The target is a transcriptional regulator of the XRE family from Bacilli, possibly shown as a single domain; this family typically binds DNA through a helix-turn-helix fold. The binder, a nanobody, covers a mostly helical surface of mixed character. Its charged residues include R13, E21, E25, K36, R39 and R52, while A24, L29, V31 and Y33 offer less polar ground. The loop residues N28, L29 and S30 lie in the middle.

No laboratory measurement stands behind this account: the structures are modelled, and each effect is judged by how a structure prediction model scores the interface. Residues are numbered sequentially along each chain shown.

Target sequence: MNKTIGKNITTRRHQLKMTQEQLAELSNLSVNYISKIERGTTPNISAKTLYRLAKGLNVPMENLLKEETTYTTNIGPYQQQLETFLNQYPREEAEQLSKSILKLLKSQLPITKES

Starting binder: QVKLEESGGGLVQAGGSLRLSCAASGSLSSDYYMGWFRQAPGKEREFVADISLGDGSTYYADSVKGRFTIYRDNYKNTVYLQMNSLKPEDTAVYYCNAGGPYRREDYWGQGTQVTVSS

Modelled complex:
């Protein structure tokens, strides 16, 4: 459990290109303590501490508790780039682009529609 | 108010040894840890080792286990880092840190340069 929480914090922090010092400032915790949590060497992590970290990382607290799935780690670099590219647009424009991309892909790569 | 002063950095050849010292002025809670972080150019600061001021438990980063030893002088408010079998990748500014879990209890020294030549 503690190693899972620490790994999730490290992963999310790196996704945000955030240092431990920046997370410490946002969560009002010490760098030493964040380092211990990320290493999984903290014996007990209170719900209040998890809440502070989740707020600093801009995620729901439950996301820090979840075990990673293999599906997330199996996407390739181009799928990741596509997501990043679409995120550059405002939400409504990104959705419209995604809708157009899906329409094109379905016309080229038919998917079985039978249930 | 707690102030930390590092010493013992310098230039050493690969395979050599250095001992860093960190002296604390002021009172530190027995619930605190003291230890060391390091930062190489262009990298984020990373944990090296710490020691509990309560029970003396030590923890080491995987990259330094077996080569570095942290210990405390029970007579003085001083923590030492013995660094043996130094490698060029150990080159960094080493920062002493002491504190508890909250940001207001987080104290840092100014850093001491360690340079390991090949």
């Amino acid at each position: 459990m503690n190693k899972t929480i620490g790994k999730n914090i490290t992963t999310r922090r790196h996704q945000l290109k955030m240092t431990q010092e920046q997370l410490a400032e946002l969560s009002n915790l010490s760098v030493n303590y964040i380092s211990k949590i990320e290493r999984g060497t903290t014996p007990n992590i209170s719900a209040k501490t998890l809440y502070r970290l989740a707020k600093g990382l801009n995620v729901p607290m439950e996301n820090l508790l979840k075990e990673e799935t293999t599906y997330t780690t199996n996407i390739g670099p181009y799928q990741q780039q596509l997501e990043t590219f679409l995120n550059q647009y405002p939400r409504e424009e990104a959705e419209q682009l995604s809708k157009s991309i899906l329409k094109l892909l379905k016309s080229q790569l038919p998917i079985t529609k039978e249930s | 108010q707690v102030k930390l002063e590092e010493s013992g950095g310098g230039l050493v050849q690969a395979g050599g040894s250095l001992r860093l010292s960190c002296a604390a002025s002021g009172s530190l809670s027995s619930d605190y840890y003291m230890g060391w972080f390091r930062q190489a150019p262009g990298k984020e600061r990373e944990f090296v080792a710490d020691i509990s001021l309560g029970d003396g438990s030590t923890y080491y980063a995987d990259s330094v286990k077996g080569r570095f030893t942290i210990y405390r002088d029970n007579y003085k408010n001083t923590v030492y880092l013995q660094m043996n079998s130094l490698k060029p990748e150990d080159t960094a500014v080493y920062y002493c840190n002491a504190g508890g879990p909250y940001r207001r209890e987080d104290y840092w020294g100014q850093g001491t340069q360690v340079t390991v030549s090949s």

In the starting model, the framework contributes salt bridges from E44 to the target's R13 and from R45 to its E21. Framework residues F37, F47 and W108 rest against the target's S35, R39 and V31. The three CDRs supply the remaining contacts. This design is the first parent.

## Step 1: Y59V and G100E

Two changes are made: Y59V in CDR2 and G100E in CDR3. In the parent, Y59 lies against the target's T41, and the backbone of G100 hydrogen-bonds to its S30. Relative to the parent, the pair is predicted to weaken the association with the target greatly. The model cannot place the variant reliably, so no new contacts can be read. A likely reason is bulk and charge at 100, where glycine has no side chain, though Y59V may contribute.

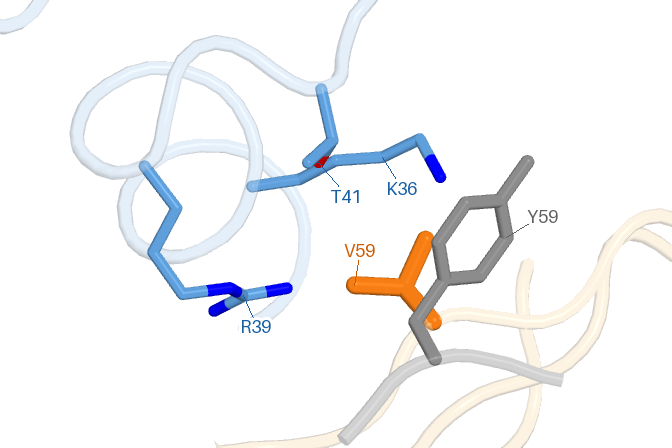
Y59V beside the target's K36, R39 and T41, with the old side chain in gray, the new one in orange and target residues in blue. In every panel, a dashed line is a polar contact in that particular model; the text counts only contacts that most of the models share.

## Step 2: Y33E, N97D and R103F

The changes are Y33E in CDR1, and N97D and R103F in CDR3. Y33 lies against the target's K36, and N97 hydrogen-bonds to its N32. R103 covers E25 and N28, with a backbone-to-backbone hydrogen bond to N28. The predicted binding outcome for the trio, with the parent as the point of comparison, is a large loss. The binder's placement is again unreliable. Two added acids and a lost arginine shift the charge substantially, which may be the cause, but the three effects cannot be separated.

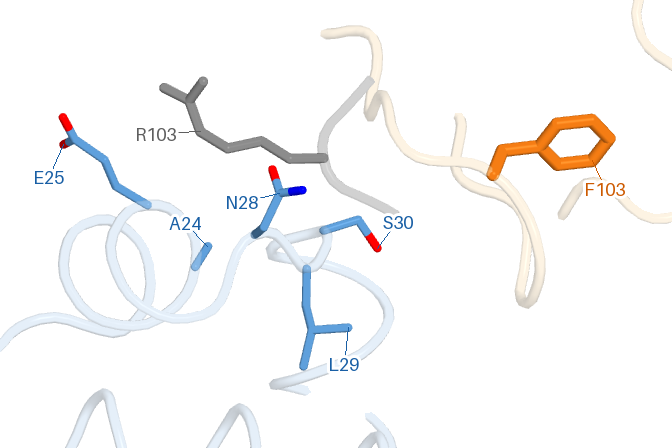
R103F, laid onto the earlier design's pose, near the target's A24, E25, N28, L29 and S30.

## Step 3: Y33R and D50E

Here Y33R in CDR1 joins D50E in CDR2. Y33 touches the target's K36, while D50 forms salt bridges with K36 and R39. Upon these changes, the complex with the target is predicted to form far less readily. No dependable pose emerges. The likely problem is R33, which brings positive charge towards a lysine; D50E keeps the acid but lengthens it, and its share is unknown.

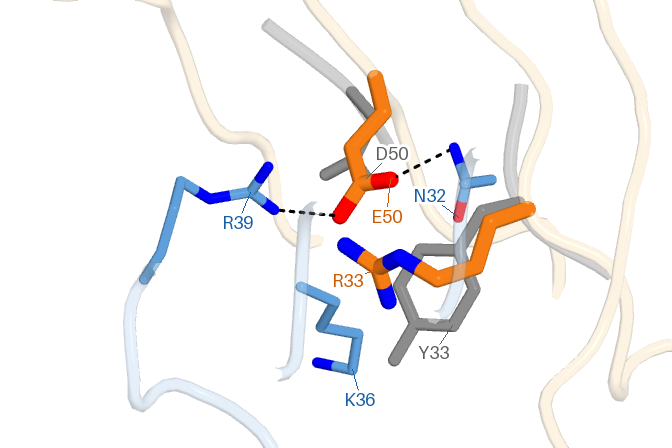
Y33R and D50E near the target's N32, K36 and R39.

## Step 4: P101Q and R103L

Both changes fall in CDR3. P101 shares a backbone-to-backbone hydrogen bond with the target's S30 and rests on its Y33; R103 covers E25 and N28 and bonds to N28 through the backbone. Relative to the parent, P101Q with R103L is predicted to strengthen the association with the target. Q101 retains both of its predecessor's contacts. L103 keeps N28 and its backbone bond, but exchanges E25 for A24. An uncharged, greasy side chain probably suits alanine better than arginine does, although the pair is not tested apart. This design becomes the parent.

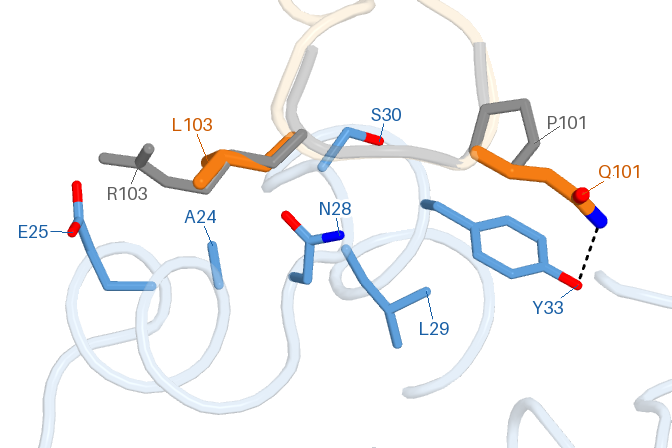
P101Q and R103L near the target's A24, E25, N28, L29, S30 and Y33.

## Step 5: L103S and D106F

The CDR3 changes are L103S and D106F. L103 lies against the target's A24 and N28 and holds N28 through the backbone. D106 touches S30, and its side chain hydrogen-bonds to the backbone of V31. The predicted binding outcome, with the parent as the point of comparison, is a large loss. The pose cannot be trusted. Serine is small and polar where leucine was greasy, and phenylalanine cannot replace the acid's hydrogen bond; either could explain the result. The parent stays.

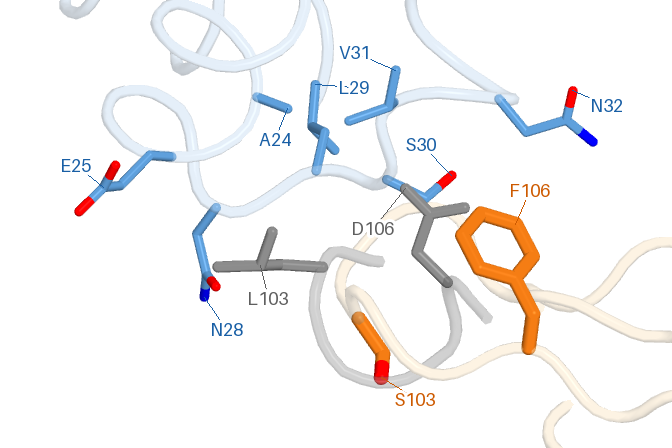
L103S and D106F near the target's A24, E25, N28, L29, S30, V31 and N32.

## Step 6: Q101S and L103T

Q101S and L103T both sit in CDR3. Q101 bonds to the target's S30 through the backbone and rests on Y33; L103 covers A24 and N28, with its backbone bond to N28. Upon these changes, the complex with the target is predicted to form far less readily. S101 only grazes Y33, T103 only grazes L29, and both backbone bonds are gone. D106 gains hydrogen bonds to S30 and to the backbone of N32, evidently too little to compensate. Two smaller side chains probably leave the loop poorly anchored. The parent is unchanged.

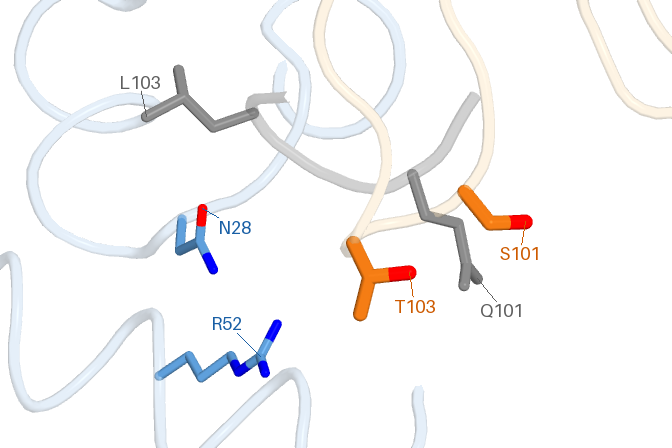
Q101S and L103T near the target's N28 and R52, with the old binder laid onto the new pose.

## Step 7: Y102E and L103V

The neighbouring CDR3 residues change together: Y102E and L103V. Y102 rests on the target's L29, while L103 covers A24 and N28 and bonds to N28. Relative to the parent, the pair is predicted to weaken the association with the target greatly. E102 touches Y33 and hydrogen-bonds to T49. V103 now shares a backbone bond with S30, displacing that of Q101, and D106 reaches V31. The shorter valine probably fills less of leucine's place, but the glutamate's effect cannot be separated. The parent stays.

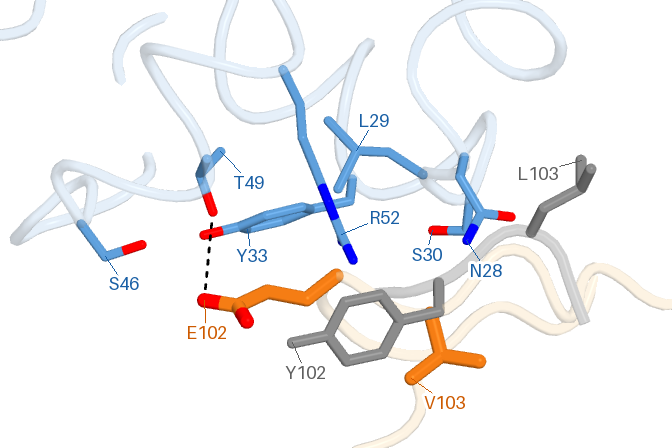
Y102E and L103V near the target's N28, L29, S30, Y33, S46, T49 and R52.

## Step 8: Y33F and Y59E

Y33F in CDR1 is paired with Y59E in CDR2. Y33 lies against the target's K36, and Y59 against R39 and T41. The predicted binding outcome, with the parent as the point of comparison, is a gain. F33 keeps its place on K36. E59 forms salt bridges with K36 and R39 and both touches and hydrogen-bonds to T41, while D50 gives up its bridge to R39. An acid facing two basic residues is the likely benefit, though Y33F comes with it. This design becomes the parent.

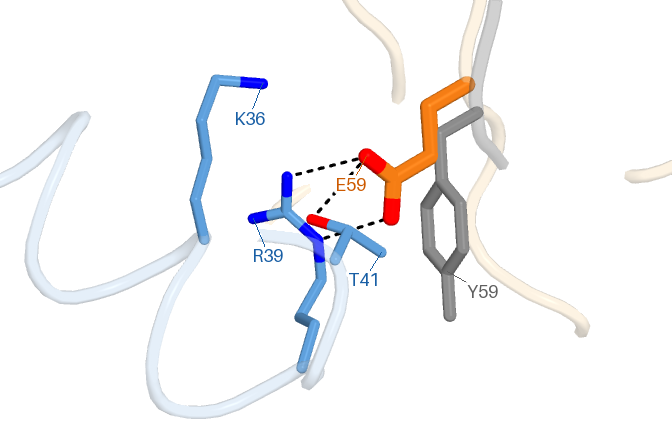
Y59E near the target's K36, R39 and T41.

## Step 9: Y102Q and D106L

These changes are both in CDR3. Y102 rests on the target's L29; D106 touches S30 and hydrogen-bonds through its side chain to the backbone of V31. Upon Y102Q and D106L, the complex with the target is predicted to form far less readily. No reliable pose is available. Leucine cannot make the aspartate's hydrogen bond, a plausible reason, but Y102Q also removes an aromatic ring. The parent is kept.

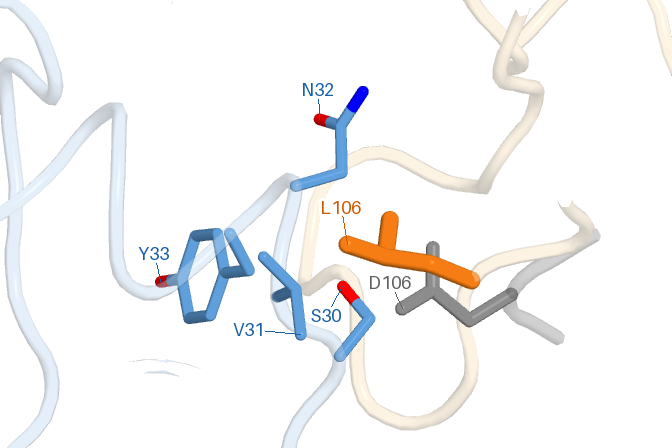
D106L, laid onto the earlier design's pose, near the target's S30, V31, N32 and Y33.

## Step 10: F33W, E59L and L103I

One change falls in each CDR: F33W, E59L and L103I. F33 touches the target's K36; E59 bridges K36 and R39 and bonds to T41; L103 covers A24, E25 and N28 and bonds to N28. Relative to the parent, the trio is predicted to weaken the association with the target. W33 and I103 retain their predecessors' contacts. L59 touches K36 and T41 but has no salt bridge. The lost charge pairing is the clearest difference and the likeliest reason. The parent stays.

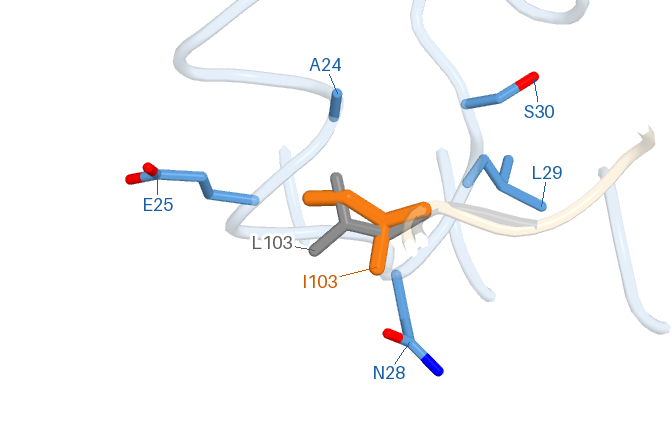
L103I near the target's A24, E25, N28, L29 and S30.

## Step 11: F33M and Y102F

F33M in CDR1 accompanies Y102F in CDR3. F33 lies against the target's K36 and Y102 against its L29. The predicted binding outcome, with the parent as the point of comparison, is a large loss. M33 still touches K36, but F102 has no steady contact with the target, and Q101 loses a hydrogen bond to T49. These losses seem modest beside the size of the drop, which the contacts do not fully explain. The parent is unchanged.

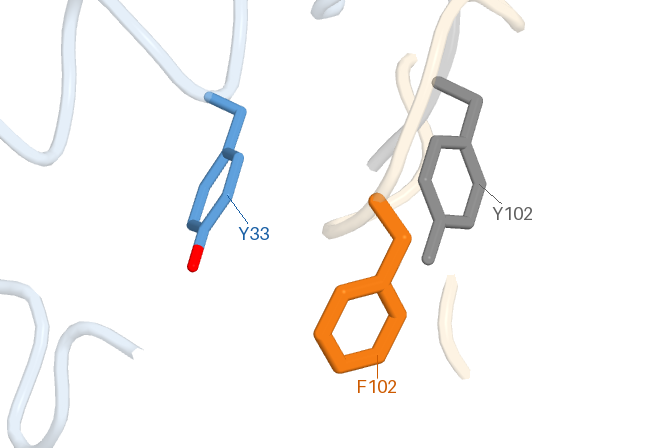
Y102F near the target's Y33, with the old binder laid onto the new pose.

## Step 12: G100F, Y102Q and L103I

Three CDR3 residues change: G100F, Y102Q and L103I. G100 bonds to the target's S30 through its backbone, Y102 rests on L29, and L103 covers A24, E25 and N28 and bonds to N28. Upon these changes, the complex with the target is predicted to form less readily. F100 keeps the backbone bond, but Q102 takes over Q101's contacts with S30 and Y33, and I103 only skims N28, L29 and S30. N97 loses N32, to which D50 now bonds, and R104 reaches E25 and N28. The bulky phenylalanine may displace the loop. The parent stays.

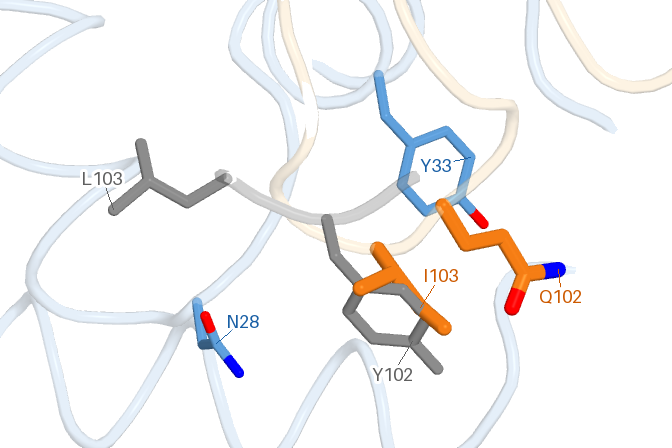
Y102Q and L103I near the target's N28 and Y33, with the old binder laid onto the new pose.

## Step 13: F33E, N97D and L103I

F33E in CDR1 joins N97D and L103I in CDR3. F33 touches the target's K36, N97 hydrogen-bonds to N32, and L103 covers A24, E25 and N28 and bonds to N28. Relative to the parent, the trio is predicted to weaken the association with the target greatly. E33 gains a salt bridge to K36, but D97 scarcely meets N32, and I103 moves to S30. Q101 loses its bonds to S30 and T49, and Y102 leaves L29. D50 and D106 gain hydrogen bonds to N32. One new charge pair probably cannot repay a disturbed CDR3. The parent is kept.

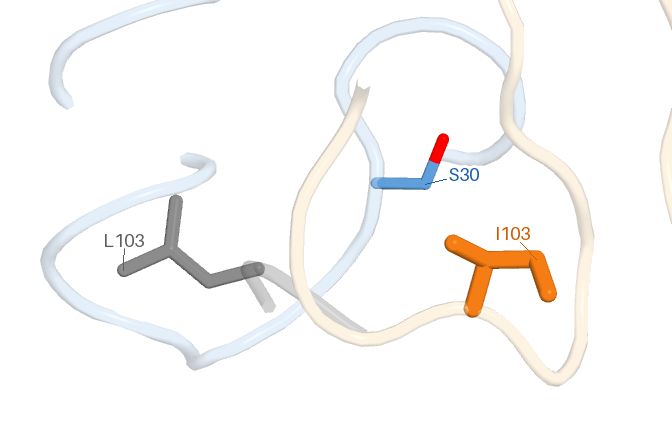
L103I near the target's S30, with the old binder laid onto the new pose.

## Step 14: Q101M, L103H and D106N

All three changes are in CDR3. Q101 bonds to the target's S30 and T49 and rests on Y33; L103 covers A24, E25 and N28 and bonds to N28; D106 touches S30 and bonds to the backbone of V31. The predicted binding outcome for Q101M, L103H and D106N, with the parent as the point of comparison, is a large loss. M101 keeps only Y33, H103 has a backbone bond to S30, and N106 merely touches V31. Y102 leaves L29, while E44 gains a bond to H14. Replacing greasy leucine with polar histidine is one plausible cause among three. The parent stays.

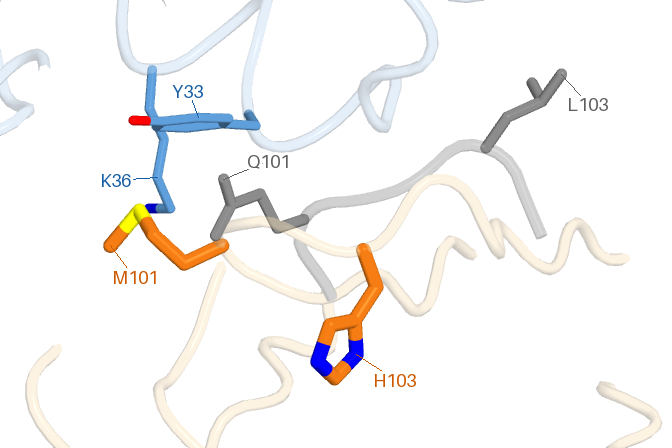
Q101M and L103H near the target's Y33 and K36, with the old binder laid onto the new pose.

## Step 15: D50G, Y102E and D106E

D50G in CDR2 joins Y102E and D106E in CDR3. D50 has a salt bridge to the target's K36, Y102 rests on L29, and D106 touches S30 and bonds to the backbone of V31. Upon these changes, the complex with the target is predicted to form more readily. G50 makes no steady contact, but E102 forms a salt bridge with R52, and E106 touches S30 and V31 and bonds to the backbones of V31 and N32. F33 gains N32, and L103 trades A24 for L29; Q101 loses T49. The acids placed near R52 and the V31 stretch probably outweigh the one removed, as E59 still serves K36. This design becomes the parent.

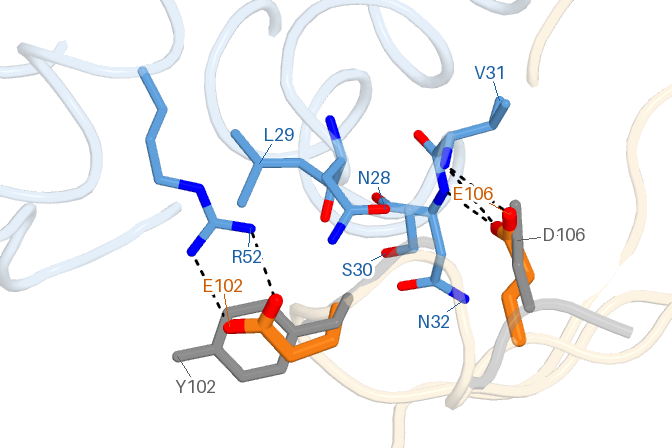
Y102E and D106E near the target's N28, L29, S30, V31, N32 and R52.

## Step 16: F33Y and G100A

F33Y in CDR1 is paired with G100A in CDR3. F33 touches the target's N32 and K36 and bonds to N32 through its backbone; G100 bonds to S30 in the same way. Relative to the parent, the pair is predicted to weaken the association with the target greatly. Y33 keeps K36 and the backbone bond, but A100 only brushes S30 and Y33. Q101 loses its bonds to S30, and E102 swaps R52 for Y33 and S46. N97 now touches N32. Even alanine's small side chain may be too much at 100. The parent is kept.

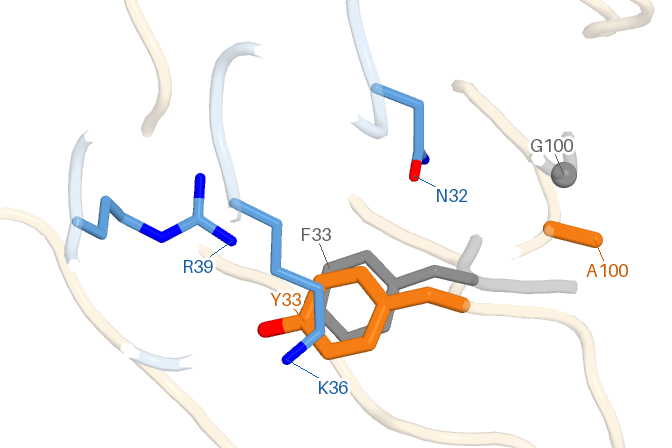
F33Y and G100A near the target's N32, K36 and R39.

## Step 17: F33Y, N97D and E106K

F33Y in CDR1 comes with N97D and E106K in CDR3. F33 contacts the target's N32 and K36, N97 hydrogen-bonds to N32, and E106 touches S30 and V31 and bonds to the backbones of V31 and N32. The predicted binding outcome, with the parent as the point of comparison, is a large loss. The variant has no trustworthy pose. Reversing the charge at 106 is a likely reason, though N97D alters another contact with N32. The parent stays.

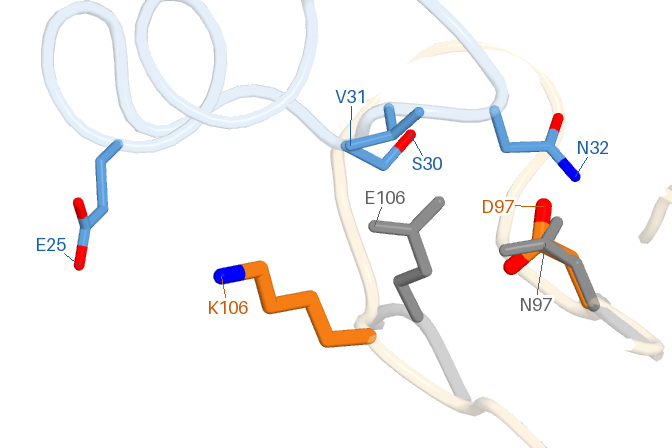
N97D and E106K, laid onto the earlier design's pose, near the target's E25, S30, V31 and N32.

## The resulting design

The best design is the parent set in step 15. It carries Y33F, D50G, Y59E, P101Q, Y102E, R103L and D106E, and is predicted to bind far better than the starting binder.

Final binder: QVKLEESGGGLVQAGGSLRLSCAASGSLSSDYFMGWFRQAPGKEREFVAGISLGDGSTEYADSVKGRFTIYRDNYKNTVYLQMNSLKPEDTAVYYCNAGGQELREEYWGQGTQVTVSS

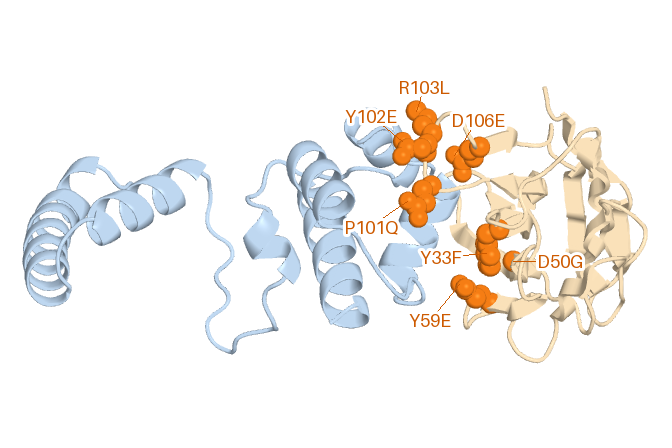
The whole final complex, with the target in pale blue, the binder in pale orange and the side chains that differ from the start as orange spheres.

## What this target wants from a binder

The predictions favor acids opposite the target's basic residues. At 59, glutamate reaches K36 and R39, and the variants with valine or leucine fare worse. At 102, glutamate does well when it meets R52, but not in step 7, where it misses that residue. An acid is also favored at 106, beside S30, V31 and N32: every variant with phenylalanine, leucine, asparagine or lysine there falls back.

Position 103 favors leucine against N28 and its neighbours. Serine, threonine, valine, isoleucine and histidine all appear in losing combinations, so greasiness alone may not suffice. Position 100 is best left as glycine, since alanine, glutamate and phenylalanine all accompany losses. At 101, glutamine is favored over serine or methionine, and its backbone bond to S30 seems worth protecting.

Position 33 favors an aromatic residue against K36, with phenylalanine in the best design; arginine, glutamate and methionine accompany large losses, and tryptophan a smaller one. N97 should keep its bond to N32, as aspartate appears only in losing sets. An acid at 50 looks dispensable once E59 is present. The framework contacts from F37, E44, R45, F47 and W108 are never altered, so their importance is untested.

Most changes were made in company, so these preferences are provisional and await single changes and laboratory measurement.